The starting design is a 65-residue minibinder that lays two helices and their connecting loop against a bacterial BMC domain-containing protein.

Target: MEVNSIARGIEAADAMLKAAQVDLLEAKPVCPGKYIVLICGDVAAVQSSVAAGKTMAAHSVLDDFILPNVHPQVLTAISAATPLTLIKALGIIETFSIASLMVAADTAAKTGQVDLVEIRIGMGIGGKSFVTLTGDVASVESSVAAGVMLASERGMLVDKVVIPSPHDHLKRCLR

Starting design: GEHERQREIRYVERRIRIQEYVRGVLERMVAYNPGYDPADVARVRRKFTEHIAQLREELRELRAA

In silico complex, binder last:
Amino acid sequence: MEVNSIARGIEAADAMLKAAQVDLLEAKPVCPGKYIVLICGDVAAVQSSVAAGKTMAAHSVLDDFILPNVHPQVLTAISAATPLTLIKALGIIETFSIASLMVAADTAAKTGQVDLVEIRIGMGIGGKSFVTLTGDVASVESSVAAGVMLASERGMLVDKVVIPSPHDHLKRCLR
Amino acid sequence: GEHERQREIRYVERRIRIQEYVRGVLERMVAYNPGYDPADVARVRRKFTEHIAQLREELRELRAA
Repeated sequence: MEVNSIARGIEAADAMLKAAQVDLLEAKPVCPGKYIVLICGDVAAVQSSVAAGKTMAAHSVLDDFILPNVHPQVLTAISAATPLTLIKALGIIETFSIASLMVAADTAAKTGQVDLVEIRIGMGIGGKSFVTLTGDVASVESSVAAGVMLASERGMLVDKVVIPSPHDHLKRCLR
Repeated sequence: GEHERQREIRYVERRIRIQEYVRGVLERMVAYNPGYDPADVARVRRKFTEHIAQLREELRELRAA
């Protein structure tokens, strides 16, 4: 859930946690002066929680989305866990919105045998977000192609890149 | 100095708590949905375990300095 007021966003996050048994993944301000709240739980609990947050934040709500059965790798990538994963071929998907990025990352992880390295949400102006992933070239190409489909159809794709053999110095920066 | 080392200790302690929390989220998510591929879950579980172990070793080094 994305809210146009930091104060309203914090209030909504509290209401979301109280309304159902859900886990809080992210609750933070993002530029310019927006607040994001990410929760995880079973579908019915998440639906109830999001509904309560939307009621509390009312007209301050900019966006909300629910992603059922999210791939487990999304948790490691979004939690800023430093992966010990060997970087092979590198894929990068960048989108204009947080929701489009989360869908792209989930689809990519579900398509090919890849490792999600990092998800950064709300990093650029307008809520630009990106995901990095690695694996053999064919898997990365397949995962990136599938991952960008919905964002591309909706005009939310900023860019996609596949680097089959990244320079060793670049690999160190991404780990 | 000592102030900088204590700040670094607190940062690493916070990182460990976050990773342990998110590992708990993983376990609850898997419990809610038995349809997850066990190999995917095991790989992700290992990533959390390995990262927490690395952070705990870093913390031991900082406390010993």

The binder's V22, V25, L26, M29, V44 and F48 form a nonpolar patch over the target's L75 and its surroundings, while binder Y36 reaches from the loop to target N69, V70 and P72. At the edges, binder R28 forms a salt bridge with target D23, and binder R43 and K47 pair with target D115. All structures and binding outcomes here are computed, not measured. Each variant is built on the working design, the best so far, and replaces it only if predicted to bind better.

## Variant 1: position 51

Changing H to S at position 51 greatly improves the predicted grip. Serine gives up histidine's hydrogen bond to the backbone of target T82 but still touches target A81, and binder Q19 gains a hydrogen bond to the target's A80 backbone. The smaller side chain probably lets the helices settle closer. This becomes the working design.

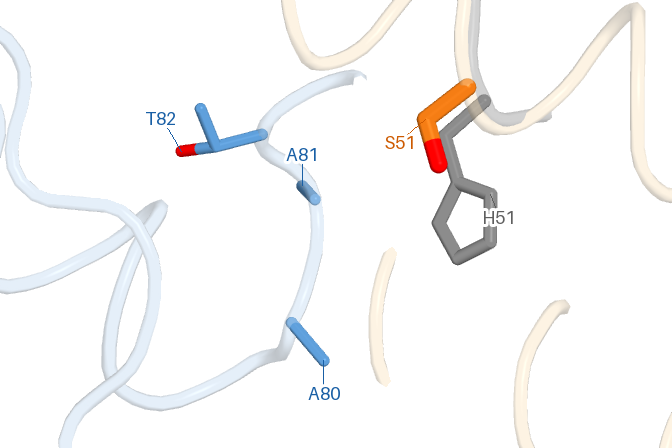
H to S at position 51 near target A80, A81 and T82, with the old side chain gray, the new one orange and the target blue. Each close-up shows one of several predicted models, with close polar atoms joined by dashes; the text follows the consensus of the predictions, so the two can differ.

## Variant 2: position 25

V to L at position 25 appears highly detrimental to predicted binding. Valine nestles among the target's D23, L25, C40 and L75, whereas the leucine variant cannot be placed reliably. The site may have no room for an extra carbon.

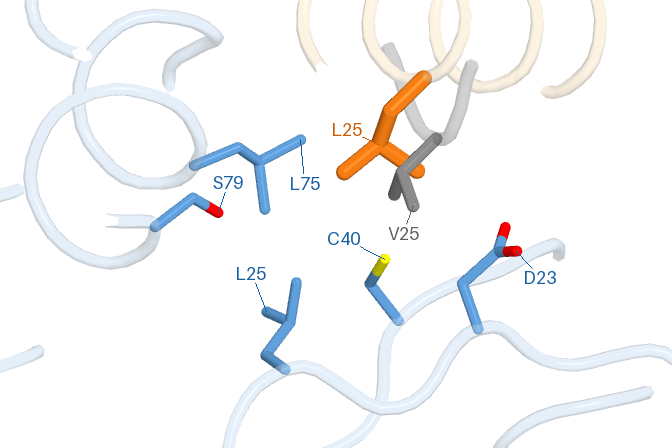
V to L at position 25 among target D23, L25, C40 and L75.

## Variant 3: positions 36 and 44

With Y to T at position 36 and V to H at position 44, the variant should bind far less tightly. No dependable binding arrangement emerges. Threonine probably cannot reach the target's V70 backbone as tyrosine does, and histidine may crowd target P72, Q73 and T76. Either could be responsible.

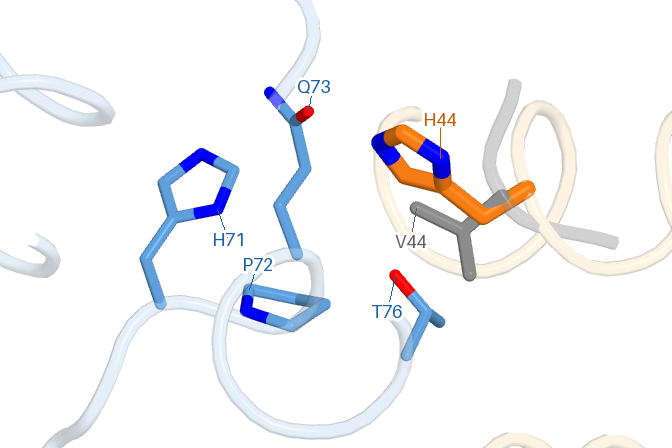
V to H at position 44 beside target P72, Q73 and T76.

## Variant 4: positions 28 and 32

The model estimates that R to K at position 28, with Y to R at position 32, boosts binding. Lysine preserves the salt bridge to target D23, and arginine lies against target G41 as well as D42. A positive charge plausibly suits this acidic edge, though the two contributions cannot be separated. Both changes enter the working design.

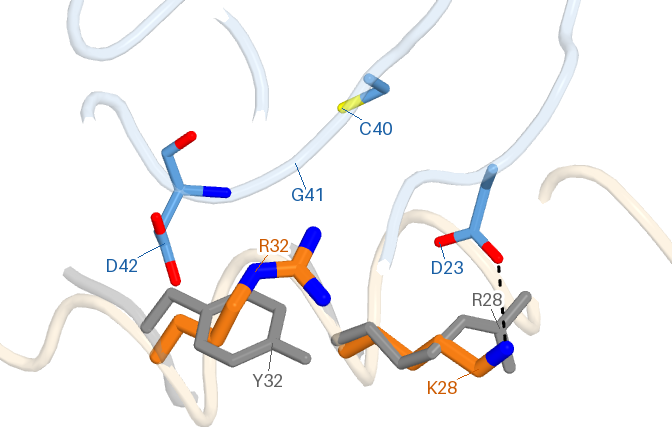
R to K at position 28 and Y to R at position 32 near target D23, G41 and D42.

## Variant 5: position 28

Introducing K to E at position 28 loosens the predicted grip. The salt bridge to target D23 gives way to neighboring negative charges, whose repulsion likely explains the loss.

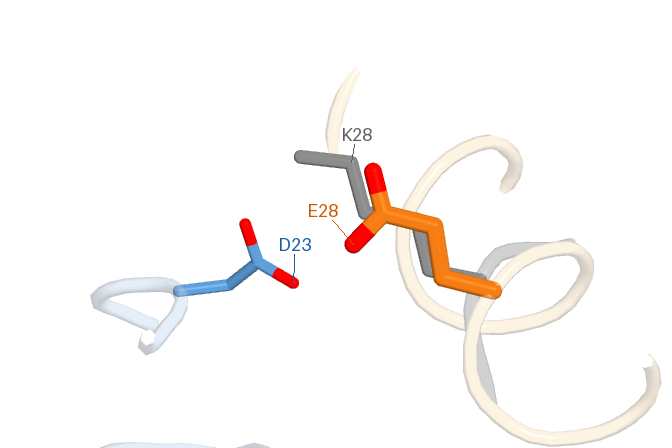
K to E at position 28 opposite target D23.

## Variant 6: position 51

S to W at position 51 appears very harmful to predicted binding. Tryptophan touches target A81 and P83, as serine does, but binder R15 and Q19 lose their hydrogen bonds to the target's A80 backbone, with R15 turning to target S79. As with histidine, bulk here seems to hold the neighboring helix out of position.

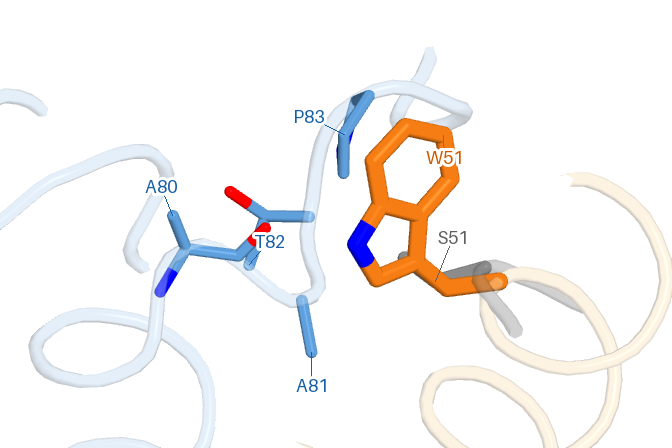
S to W at position 51 beside target A80, A81 and P83.

## Variant 7: position 22

The variant with V to M at position 22 should bind about as well as the working design. Methionine keeps contact with target S79 and trades target L75 for target L25. Binder R32 gains a salt bridge to target D23, while binder V25 and V44 lose some packing. These shifts may cancel, and valine stays.

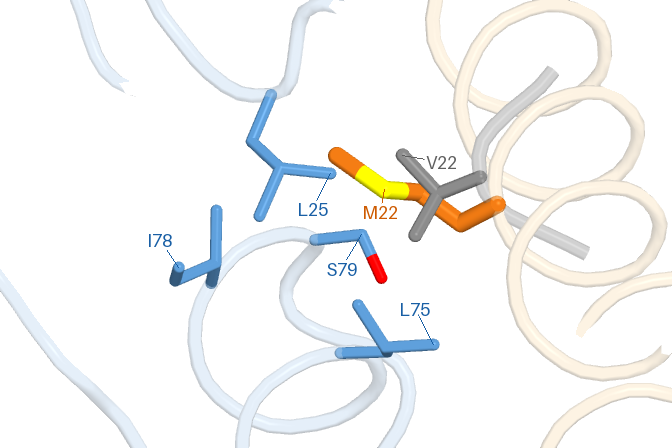
V to M at position 22 near target L25, L75 and S79.

## Variant 8: positions 32 and 33

The model estimates that R to K at position 32, with N to M at position 33, diminishes binding. Lysine only grazes target D42, where arginine rests against both G41 and D42. Methionine touches target N69 but forfeits asparagine's hydrogen bond to it. Either loss could matter.

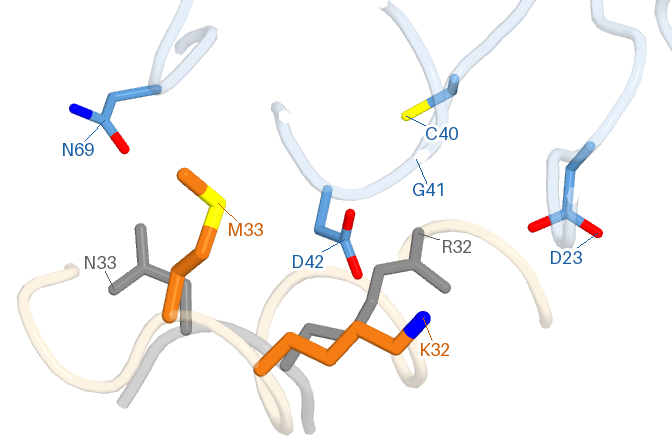
R to K at position 32 and N to M at position 33 near target G41, D42 and N69.

## Variant 9: position 50

Changing E to I at position 50 leaves the predicted grip essentially unchanged. Isoleucine adds target P83 to glutamate's contact with target L84, while binder R15 loses its hydrogen bond to target A80. Extra nonpolar contact at this margin seems to earn little, and glutamate stays.

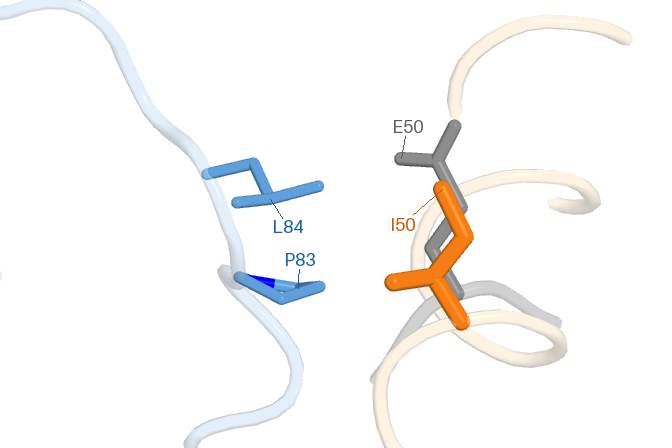
E to I at position 50 beside target P83 and L84.

## Variant 10: positions 28 and 44

K to Y at position 28, with V to I at position 44, appears strongly detrimental to predicted binding. The complex is too uncertain to read for contacts. Tyrosine removes the charge facing target D23, and isoleucine may overfill the space at target P72, Q73 and T76, but neither is tested alone.

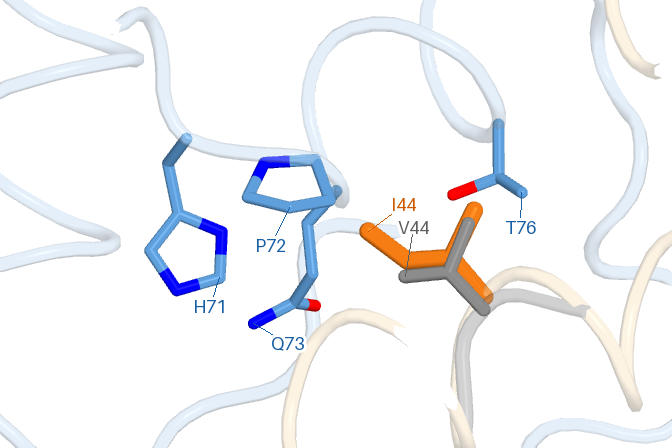
V to I at position 44 near target P72, Q73 and T76, with the variant overlaid on the earlier design's pose.

## Variant 11: positions 40 and 47

With D to L at position 40 and K to N at position 47, the variant should bind less tightly. Leucine touches target H71 and P72 but loses aspartate's hydrogen bond to H71. Asparagine touches target P83 and replaces the salt bridge to target D115 with a hydrogen bond. The binder's N33 and Y36 also let go of target N69, so the cause could lie in several places.

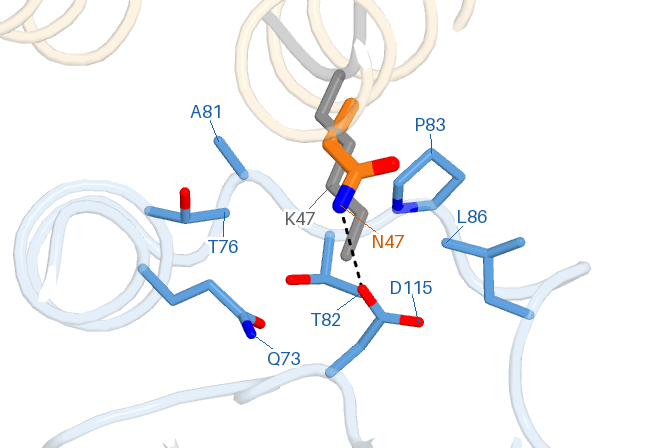
K to N at position 47 near target P83 and D115.

## Variant 12: position 32

The model estimates that R to S at position 32 weakens binding. Serine loses target G41 and only brushes D42, suggesting that it is too short to cover this loop.

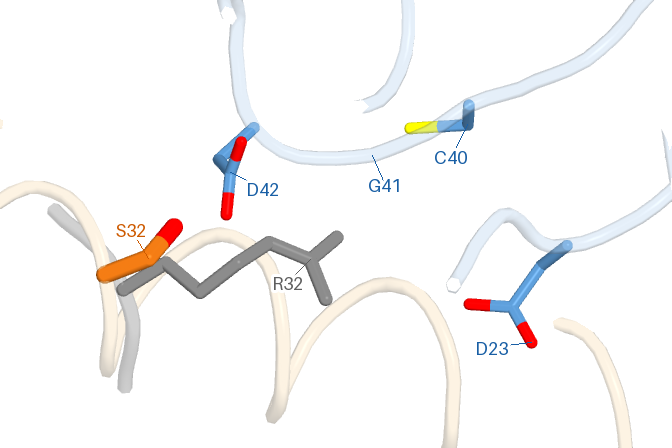
R to S at position 32 near target G41 and D42.

## Variant 13: position 48

Changing F to Y at position 48 loosens the predicted grip. Tyrosine hydrogen-bonds to target S79 and the backbone of target L75 and T76, but loses phenylalanine's nonpolar contact with L75. The new bonds may not repay the cost of stripping water from the hydroxyl.

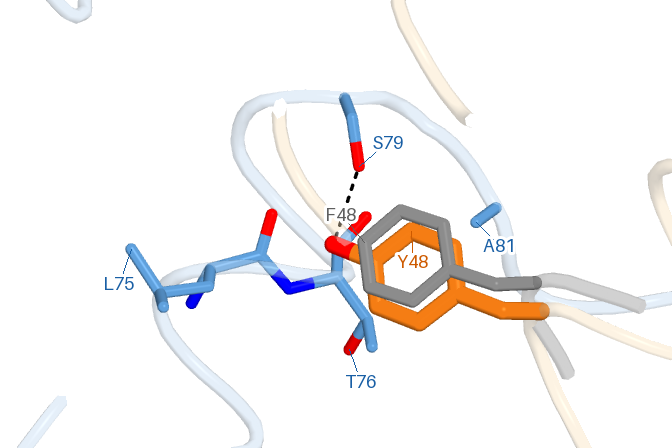
F to Y at position 48 among target L75, T76, S79 and A81.

## Variant 14: position 32

R to H at position 32 appears unfavorable for predicted binding. Histidine makes no lasting contact with the target. Arginine's reach and broad, charged tip probably explain why it covers target G41 and D42 better than histidine, serine or lysine.

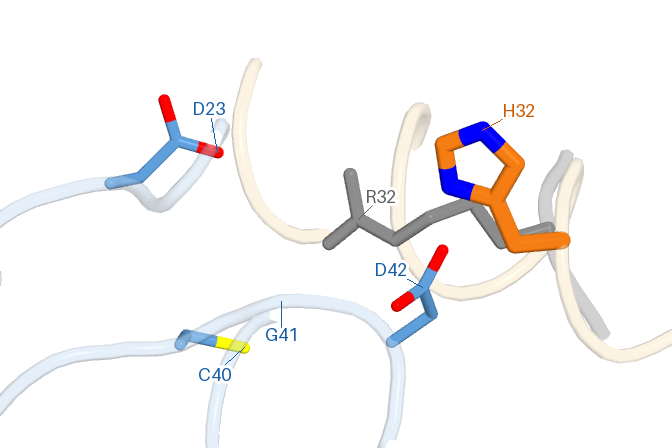
R to H at position 32 near target G41 and D42.

## Variant 15: positions 28 and 48

The variant with K to I at position 28 and F to M at position 48 should bind much less tightly. Isoleucine cannot form the salt bridge and scarcely reaches target D23. Methionine keeps target T76 but exchanges L75 and A81 for P83. The whole binder shifts, breaking its Q19 hydrogen bonds to target S79 and A80, and either change could drive that movement.

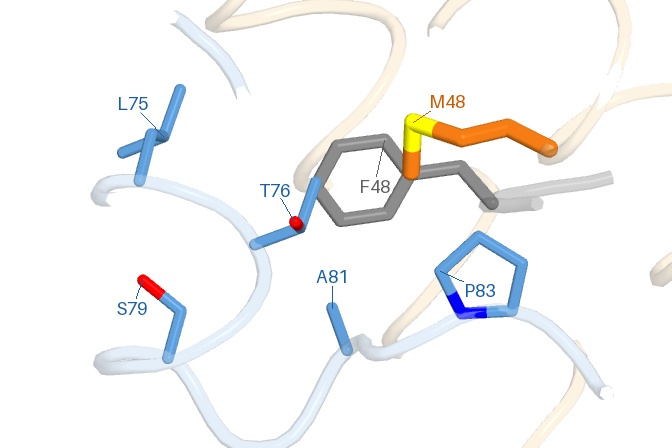
F to M at position 48 near target L75, T76, A81 and P83.

## Variant 16: position 47

The model estimates that K to M at position 47 boosts binding. Lysine's salt bridge to target D115 disappears, but methionine lies against target T76, T82, P83 and D115. Broader packing apparently outweighs the lost charge pair, perhaps because binder R43 still pairs with D115. Methionine joins the working design.

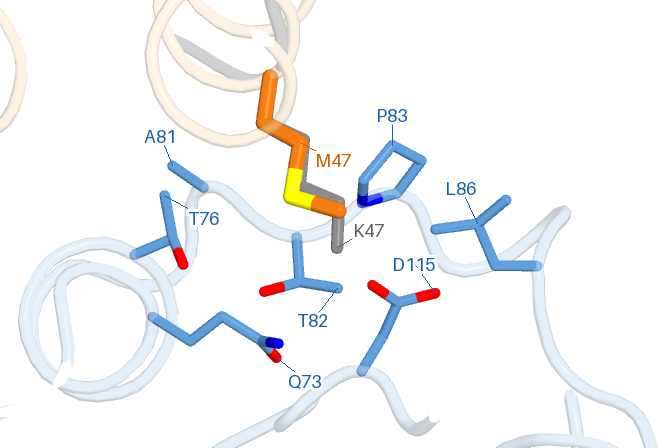
K to M at position 47 among target T76, T82, P83 and D115.

## Variant 17: positions 43 and 51

Combining R to Y at position 43 with S to W at position 51 greatly loosens the predicted grip. Tyrosine touches target Q73 and D115 and hydrogen-bonds to target T85, but the salt bridge to D115 is gone. Binder Q19 again loses its bond to target A80. Tryptophan alone is very costly in variant 6, so tyrosine's share remains unclear.

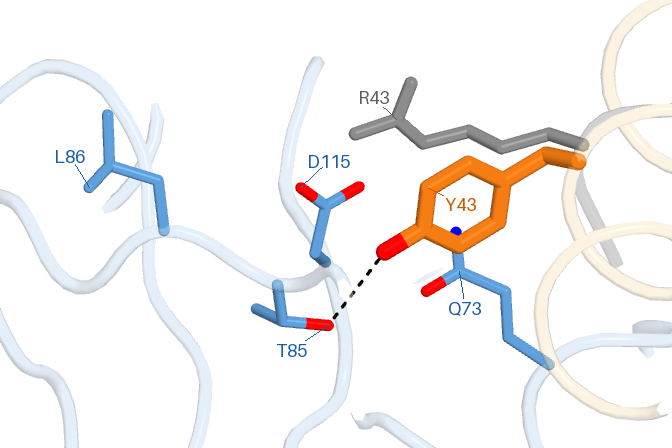
R to Y at position 43 near target Q73, T85 and D115.

## Variant 18: position 26

L to W at position 26 appears severely detrimental to predicted binding. Tryptophan keeps contact with target L75 and adds packing and a backbone hydrogen bond at target P72. However, binder M29, Y36 and D40 lose packing against target P72, N69 and H71, respectively. The large ring probably wedges its neighbors away.

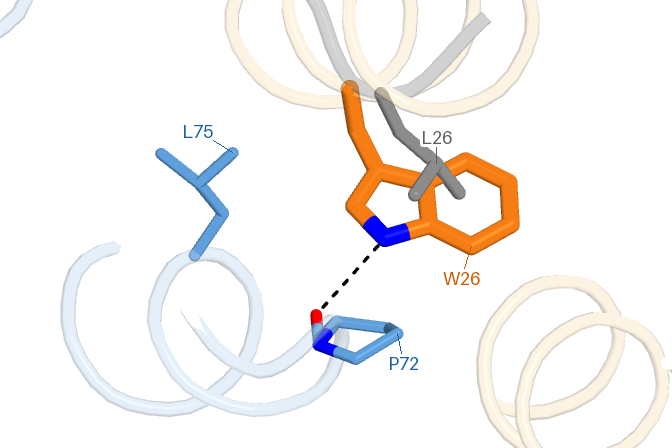
L to W at position 26 beside target P72 and L75.

## What the target favors

The best design comes from variant 16 and carries K28, R32, M47 and S51. Its interface is modelled with confidence, and it is predicted to bind far better than the start.

Final design: GEHERQREIRYVERRIRIQEYVRGVLEKMVARNPGYDPADVARVRRMFTESIAQLREELRELRAA

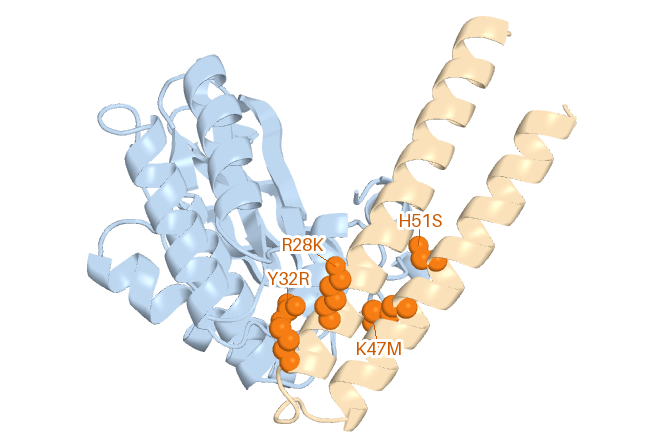
The final complex, with the target pale blue, the binder pale orange and side chains that differ from the start shown as orange spheres.

The predictions favor a closely fitted nonpolar center around target L75 and P72, supplied by binder V22, V25, L26, M29, V44 and F48. Position 22 tolerates methionine, but they disfavor added bulk at 25 and 26 and a hydroxyl on the ring at 48. Position 44 may also be tight, though its changes are only tested in pairs.

Near target A80 to P83, they favor a small residue at binder position 51, which seems to leave Q19 free to bond to the target backbone, and methionine at 47. Around the rim, they favor a positive charge at binder position 28 facing target D23, and arginine at 32 over target G41 and D42, while glutamate at 28 and shorter side chains at 32 are best avoided. Binder N33, Y36, D40 and R43 anchor the rest to target N69, V70, H71 and D115, and are sensible to keep, although none is tested alone. Across this surface, new contacts are not expected to help when they displace those of neighboring residues.